# Substitutions in a minibinder for dynein light chain

Our target is dynein light chain from flowering plants (Mesangiospermae): MLEGKALIEDTDMPVKMQIQAMSYASQALDLYDVLDCKSIAAHIKKEFDKKYGGGWQCVVGSNFGCFFTHTKGTFIFFTLETLNFLIFKGASSP

We start from this 73-residue minibinder: SFFKSENELEVPTDMSEEELERRVRALAEANNAKDPEYSIEMVKQLKRSMRAAGAKRFGVAFEDGELIMYQEN

A model of the two together, with the target as the first chain:
């Protein structure tokens, strides 16, 4: 369930996945202090891995860029409250 | 000069990629990481992205063998 004002900055995810990403972020903010970016990121990554299979990455913080090599259709960068969230599935290692 | 716990590492964005790889590999192995080489590559990409954005440091951890990446204030 979405709470607050999520603002999508960039994505190639299907809409259902975008909604899920924002819902998991909102859940994490209900569970953890906004300064506990490690726990927030861990929560979102674990939920994505459970729902969509392994290999997901989540980066949470107040100031970072989002230039990651990712699998097509698996990327979202959005803000919720004071934090930026990046969720993606990494490309295969060389 | 960076904080460390049994499963996490604070990384300054000006760390060389050689030292980053060495430290992430050590952390990954100590925490039974499922795919250390993939984790190293992801952390290298994060460092480049954070440095390009002007961030000074970020955090890396392993929980249940899985890579967790986050920014610290």

Every structure and every effect on binding described here is computed, not measured.

## Round 1: Y38R

We begin with Y38R, in the binder's second helix, which is predicted to be neutral. Tyr38 rests on the target's Gly90 and hydrogen-bonds to the backbone there and at Gly55. Arginine keeps only the bond to Gly90, which suggests that the ring is dispensable here. The starting design remains our baseline, the best design so far.

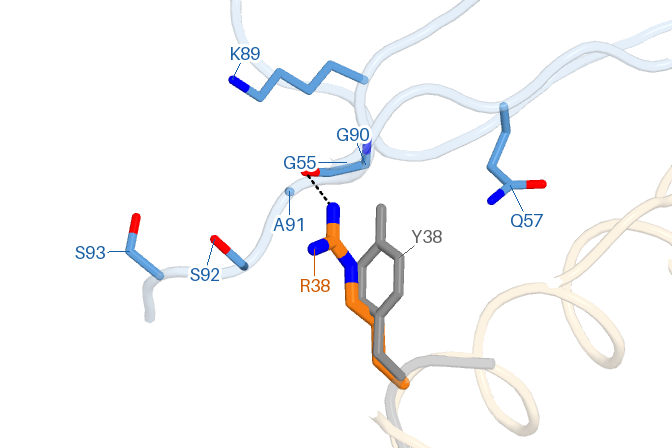
Y38R near target Gly55 and Gly90, with the old side chain gray, the new one orange and the target's residues blue. The close-ups each come from a single predicted structure, whose polar contacts are dashed; a bond that most other predictions lack is treated as absent in the text.

## Round 2: Y38M, E41K and Y70I

Next come Y38M and E41K in the second helix, with Y70I in the third strand. The combination is predicted to be strongly deleterious, and no reliable complex emerges. Methionine lacks the hydroxyl of Tyr38, and isoleucine replaces a ring that lies against the target's Cys37 and Lys38. The binder's Glu41 has no consistent partner on the target, but we cannot separate the effects of these substitutions.

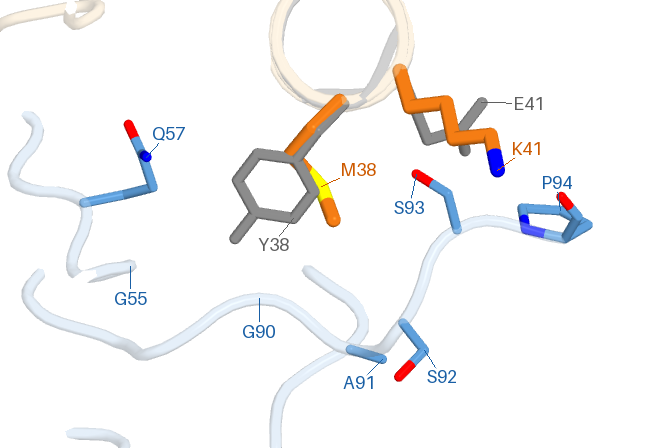
Y38M and E41K, overlaid on the earlier pose, near target Gly55, Gln57 and Gly90.

## Round 3: L46K

For L46K, also in the second helix, the prediction is strongly deleterious. Leu46 sits against the target's Val59 and Phe68, both hydrophobic, and with lysine there the binder cannot be placed with confidence. The likely cost is taking a charged group out of water and setting it on a surface that offers no compensation.

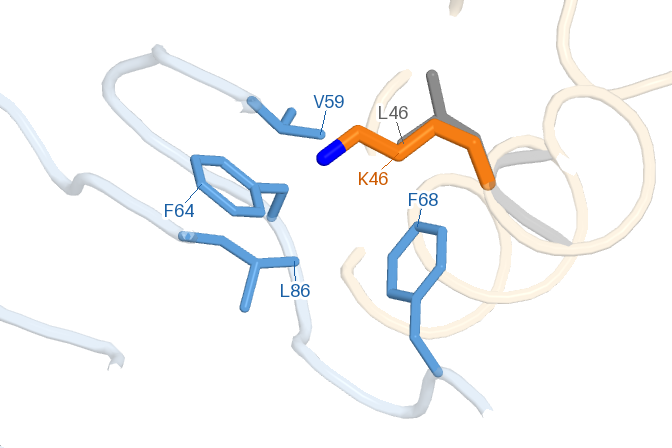
L46K, overlaid on the earlier pose, with target Val59, Phe64, Phe68 and Leu86.

## Round 4: M42F

One helical turn back, M42F is predicted to be deleterious. Phenylalanine touches the same target residues as methionine: Gln57, Phe88 and Gly90. Nearby, however, the binder's Tyr38 trades its hydrogen bond to target Gly55 for one to Ala91, and some packing by the strands disappears. Perhaps a rigid, bulky ring fits only by displacing its neighbors.

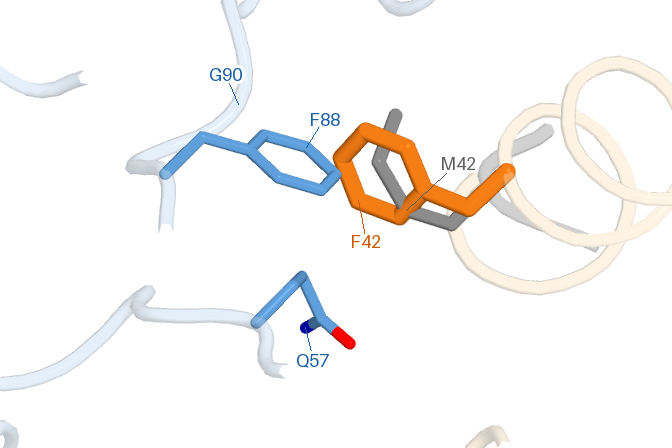
M42F with target Gln57, Phe88 and Gly90.

## Round 5: I68D

Moving to the third strand, we try I68D, and it is predicted to be strongly deleterious. Ile68 covers Ala41 and Ala42 on a target helix, whereas the aspartate variant has no dependable bound position. Alanine's methyl group gives a carboxylate nothing to pair with, so this patch probably needs a nonpolar partner.

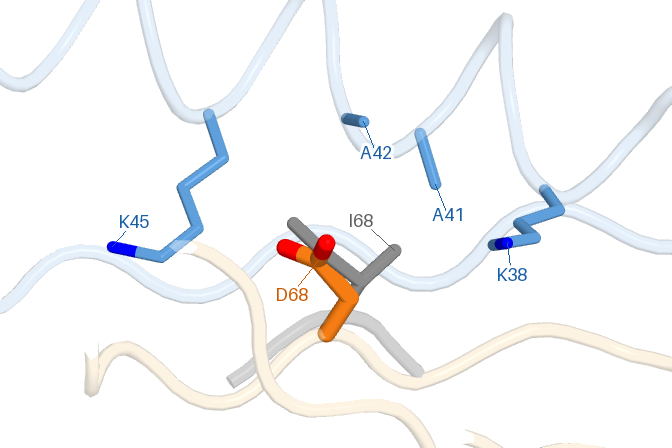
I68D with target Lys38, Ala41, Ala42 and Lys45.

## Round 6: Y70N

Y70N, on the same face of that strand, has a deleterious predicted effect. Asparagine still reaches the target's Cys37 and Lys38, but the binder's Ala61 and Ile68 lose contact with target Lys38 and Ala41, respectively. The salt bridge from binder Glu63 to target Lys46 also goes. The broad tyrosine ring may help seat the whole sheet against the target's helix.

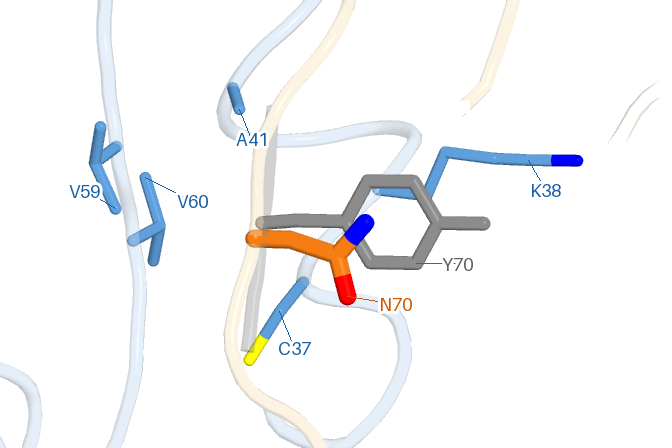
Y70N with target Cys37, Lys38 and Ala41.

## Round 7: S49K

Back in the second helix, S49K is predicted to be deleterious. Serine hydrogen-bonds to the backbone of target Gly65, while lysine instead lies along Phe67 and Phe68. Elsewhere on the helix, Tyr38 lets go of target Gly90, and Gln45 loses its bond to target Thr69. The added packing apparently does not repay the lost hydrogen bonds.

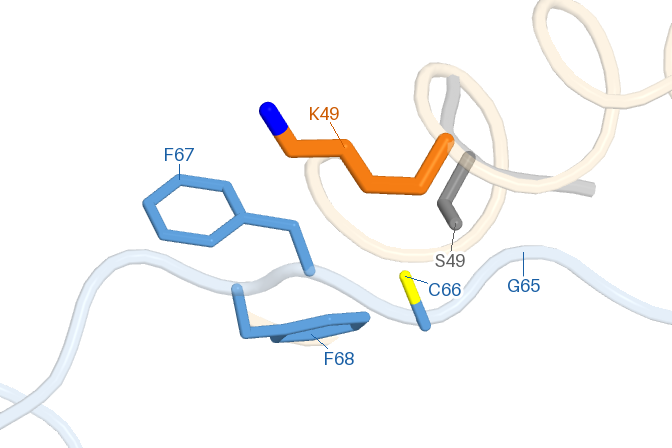
S49K with target Gly65, Cys66, Phe67 and Phe68.

## Round 8: Y38L, L46Y and Q71M

This round joins Y38L and L46Y in the helix to Q71M in the third strand, with a strongly deleterious predicted result. How the variant would dock is uncertain. In the baseline, Gln71 pairs its backbone with target Val60 and hydrogen-bonds to the backbone of Ser62 and Asn63. Methionine could keep the pairing but lacks the side-chain amide. Leu38 likewise gives up a polar group, and Tyr46 may crowd target Val59 and Phe68. Any of these could contribute.

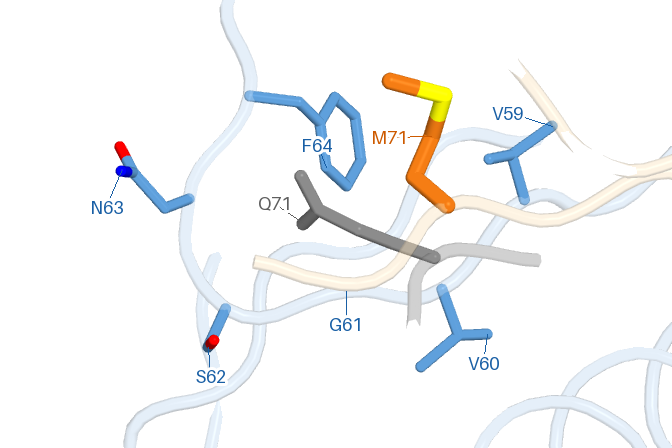
Q71M with target Val60, Ser62, Asn63 and Phe64.

## Round 9: S49T, D64A and E66P

Here S49T is in the helix, D64A in a loop and E66P in the third strand. Together they are predicted to be strongly deleterious, leaving no trustworthy pose. Threonine adds a branch where serine bonds to target Gly65, while Asp64 only grazes target Lys46. Proline removes the salt bridge from Glu66 to target Lys45 and could distort the strand, though this round does not isolate it.

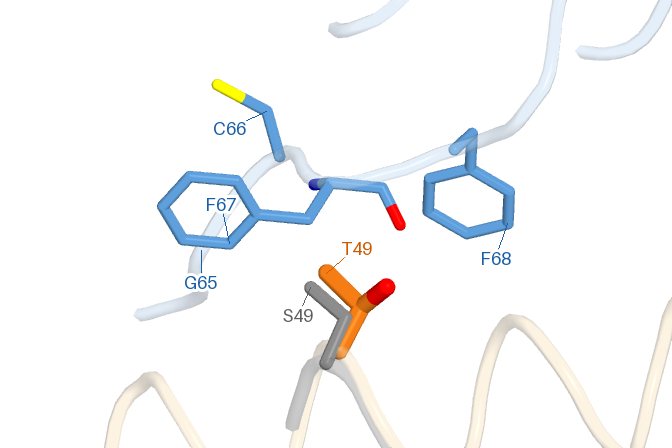
S49T, overlaid on the earlier pose, near target Gly65 through Phe68.

## Round 10: N32G, K56S and E63D

The loop substitutions N32G and K56S, with E63D in the second strand, come out neutral in the prediction. Neither loop position steadily touches the target, before or after. Glu63 forms salt bridges with target Lys38 and Lys46, and the shorter aspartate retains only the latter. Its link to Lys38 therefore seems expendable. We keep the baseline.

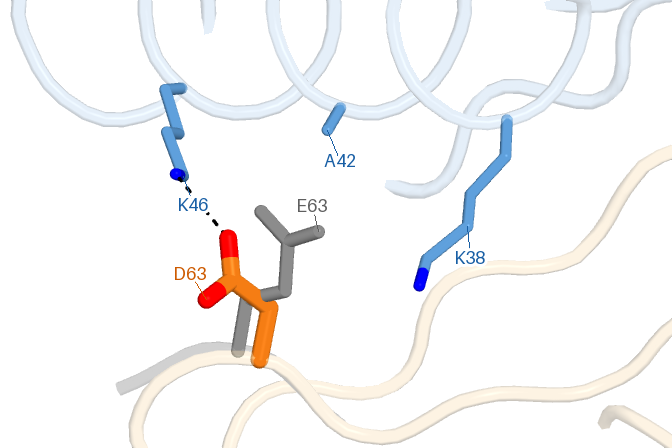
E63D with target Lys38, Ala42 and Lys46.

## Round 11: M69Q

M69Q, in the third strand, is predicted to be strongly deleterious. Met69 nestles against the target's Gln57 and Val59, and the glutamine variant finds no convincing placement. Because the side chains are similar in length, polarity is the likelier explanation: an amide needs hydrogen-bond partners that a valine side chain cannot supply.

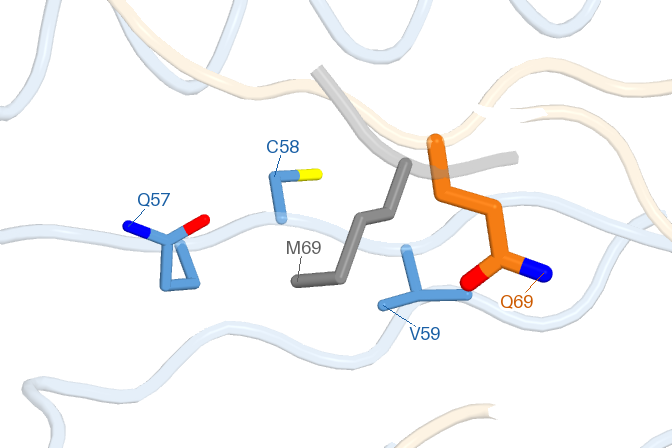
M69Q, overlaid on the earlier pose, with target Gln57, Cys58 and Val59.

## Round 12: Q45L

With Q45L in the second helix, we get a deleterious prediction. Leucine preserves the packing against target Phe68 but cannot make glutamine's hydrogen bond to the backbone of Thr69. The binder's Ala61 and Ile68 also lose some packing. Extra hydrophobicity seems a poor trade at this position.

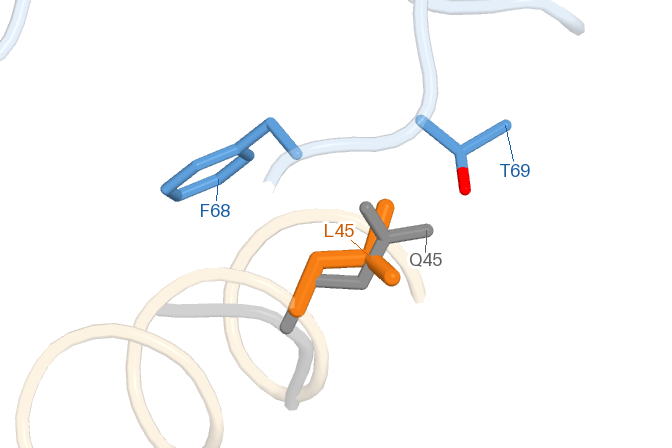
Q45L with target Phe68 and Thr69.

## Round 13: F2L, S5G and L46V

Now we combine F2L and S5G, near the binder's amino terminus, with L46V in the second helix. The set is predicted to be strongly beneficial and becomes the baseline.

Positions 2 and 5 make no lasting target contact in either design. Valine keeps leucine's contact with target Val59 and exchanges Phe68 for Phe88. The binder's Tyr38 and Ala53 gain packing against target Gly55 and Gly65, respectively, although Gln45 loses its contacts with Phe68 and Thr69. A smaller hydrophobic residue may let the helix settle differently, but the credit belongs to the substitutions as a group.

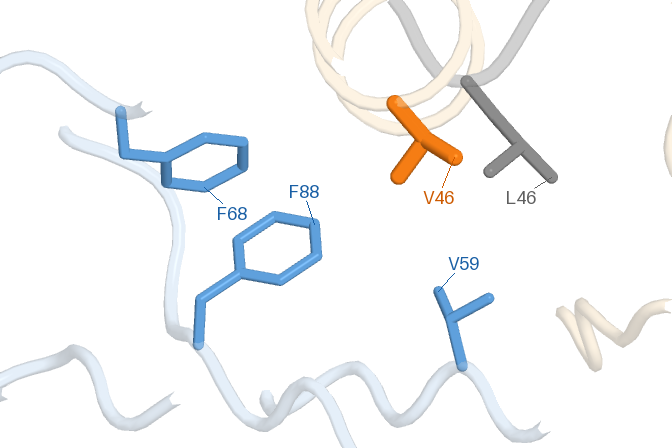
L46V with target Val59, Phe68 and Phe88.

## Round 14: S49L, L67W and I68Q

On this baseline we place S49L in the helix and L67W and I68Q in the third strand. The predicted effect is strongly deleterious, with no well-defined complex. Leucine cannot reproduce the hydrogen bond that Ser49 now makes to the backbone of target Phe67. Tryptophan adds bulk where Leu67 only brushes target Lys45 and Gln57, and glutamine brings polarity where Ile68 meets target Ala42. That last change recalls I68D, but its share of the loss is unknown.

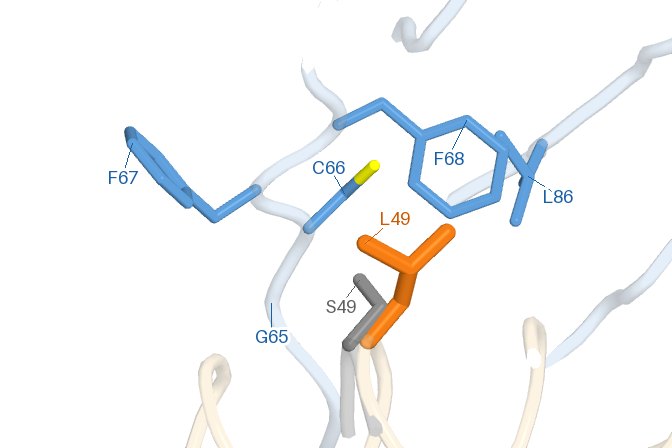
S49L, overlaid on the earlier pose, near target Gly65, Phe67 and Phe68.

## Round 15: E66G

E66G, alone in the third strand, is predicted to be beneficial, and we carry it forward. Glu66 makes a salt bridge with target Lys45, but it also sits close to the negatively charged Asp49. Glycine removes both the attraction and the repulsion, and scarcely meets the target.

The binder also shifts. Its Asp35 now touches and hydrogen-bonds to target Ser92, and its Tyr38 bonds to the backbone of target Thr69 in place of Gly55 and Gly90. Relief of repulsion, reduced bulk or greater backbone freedom could each favor this arrangement.

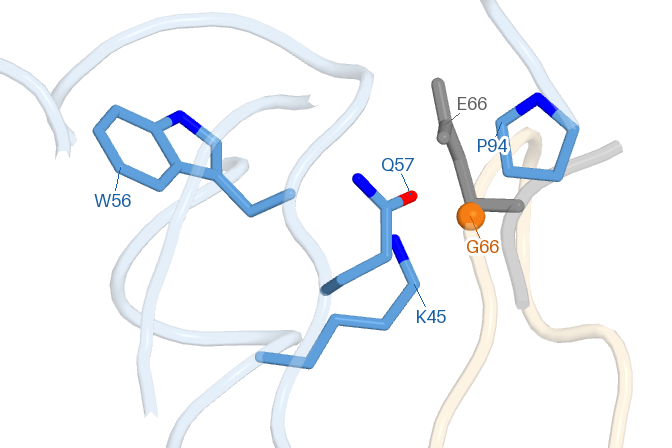
E66G, with the old binder overlaid on the new pose, near target Lys45, Trp56, Gln57 and Pro94.

## Round 16: M42V

Returning to the second helix, we find M42V predicted to be neutral. In the shifted pose, Met42 contacts target Gln57, Phe68, Phe88 and Pro94. Valine keeps only the phenylalanines, while the binder's Leu67 picks up Gln57, which may compensate. A smaller side chain seems easier to accommodate than the ring of M42F, although that was tested on a different baseline. Methionine stays.

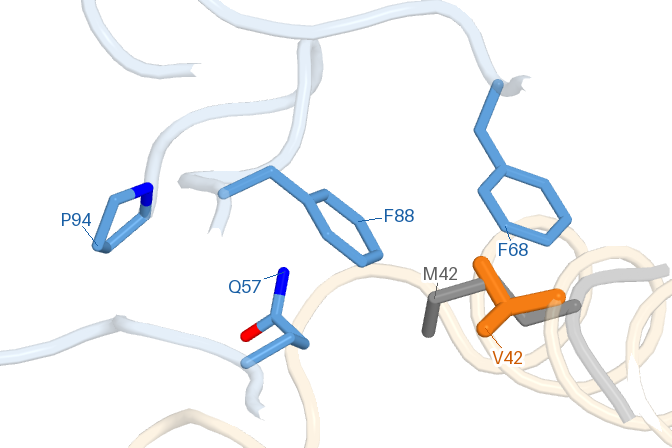
M42V with target Gln57, Phe68, Phe88 and Pro94.

## Round 17: V46L, E63D and G66E

V46L and G66E restore starting residues, and E63D accompanies them in the second strand. This variant is predicted to be strongly deleterious.

The pose moves again. Glu66 regains its salt bridge to target Lys45, along with its closeness to Asp49. Leu46 touches target Val59 but loses valine's contact with Phe68, and Asp63 pairs with target Lys46 where Glu63 engaged Lys45. The hydrogen bonds gained in round 15 disappear. This fits the earlier gains from the reverse substitutions, but E63D may also matter in the shifted pose.

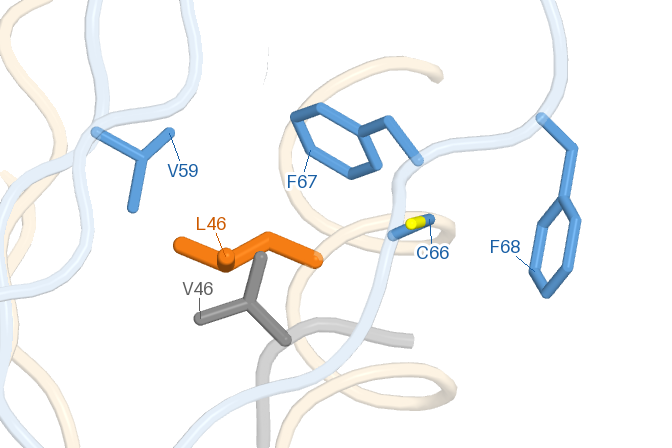
V46L with target Val59, Cys66, Phe67 and Phe68.

## Round 18: A33L

The loop substitution A33L is predicted to be neutral and is not kept. Ala33 skims target Pro94, and the larger leucine finds no steady partner. The binder's Asp35 and Tyr38 lose their contacts with target Ser92 at no clear cost, so those contacts alone probably do not explain the gain from E66G.

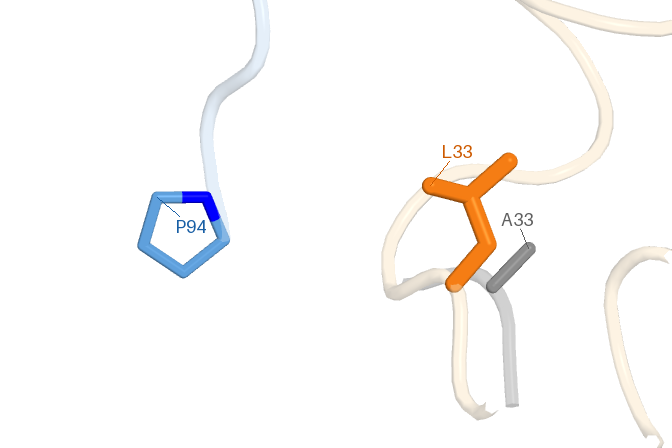
A33L near target Pro94.

## The design with F2L, S5G, L46V and E66G

The best design overall comes from round 15. Its substitutions together are predicted to be strongly beneficial relative to the start, and its interface is modelled with confidence.

Its sequence is: SLFKGENELEVPTDMSEEELERRVRALAEANNAKDPEYSIEMVKQVKRSMRAAGAKRFGVAFEDGGLIMYQEN

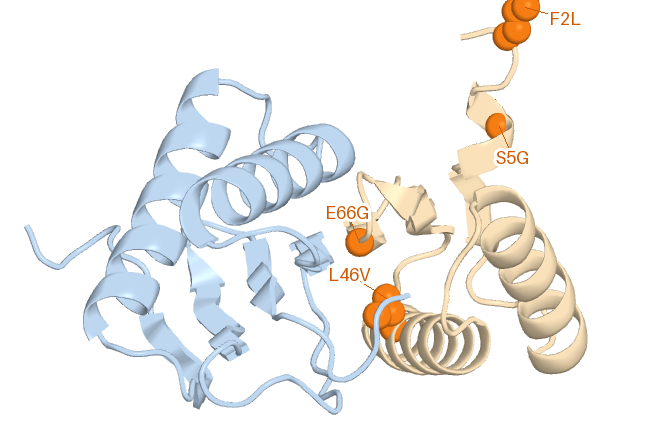
The final complex, with the target pale blue, the binder pale orange and the side chains that differ from the start as orange spheres.

So what does this target want from a binder? The predictions favor a strand that pairs with the target's backbone at Cys58 and Val60, here through Leu67, Met69 and Gln71. Along it, they favor nonpolar side chains at position 68, facing target Ala41 and Ala42, and at 69, facing Val59. At 70, tyrosine suits target Cys37 and Lys38 better than asparagine does.

On the binder's second helix, they favor aliphatic residues against the target's Val59, Phe68 and Phe88: methionine or valine at 42, and probably valine at 46. Beside these, glutamine fares better than leucine at 45, and a small, hydrogen-bonding serine better than lysine at 49.

The predictions argue against charge at binder positions 46 and 68, an amide at 69 and a bulky ring at 42. At 66 they prefer glycine to a glutamate beside target Asp49, even at the price of a salt bridge.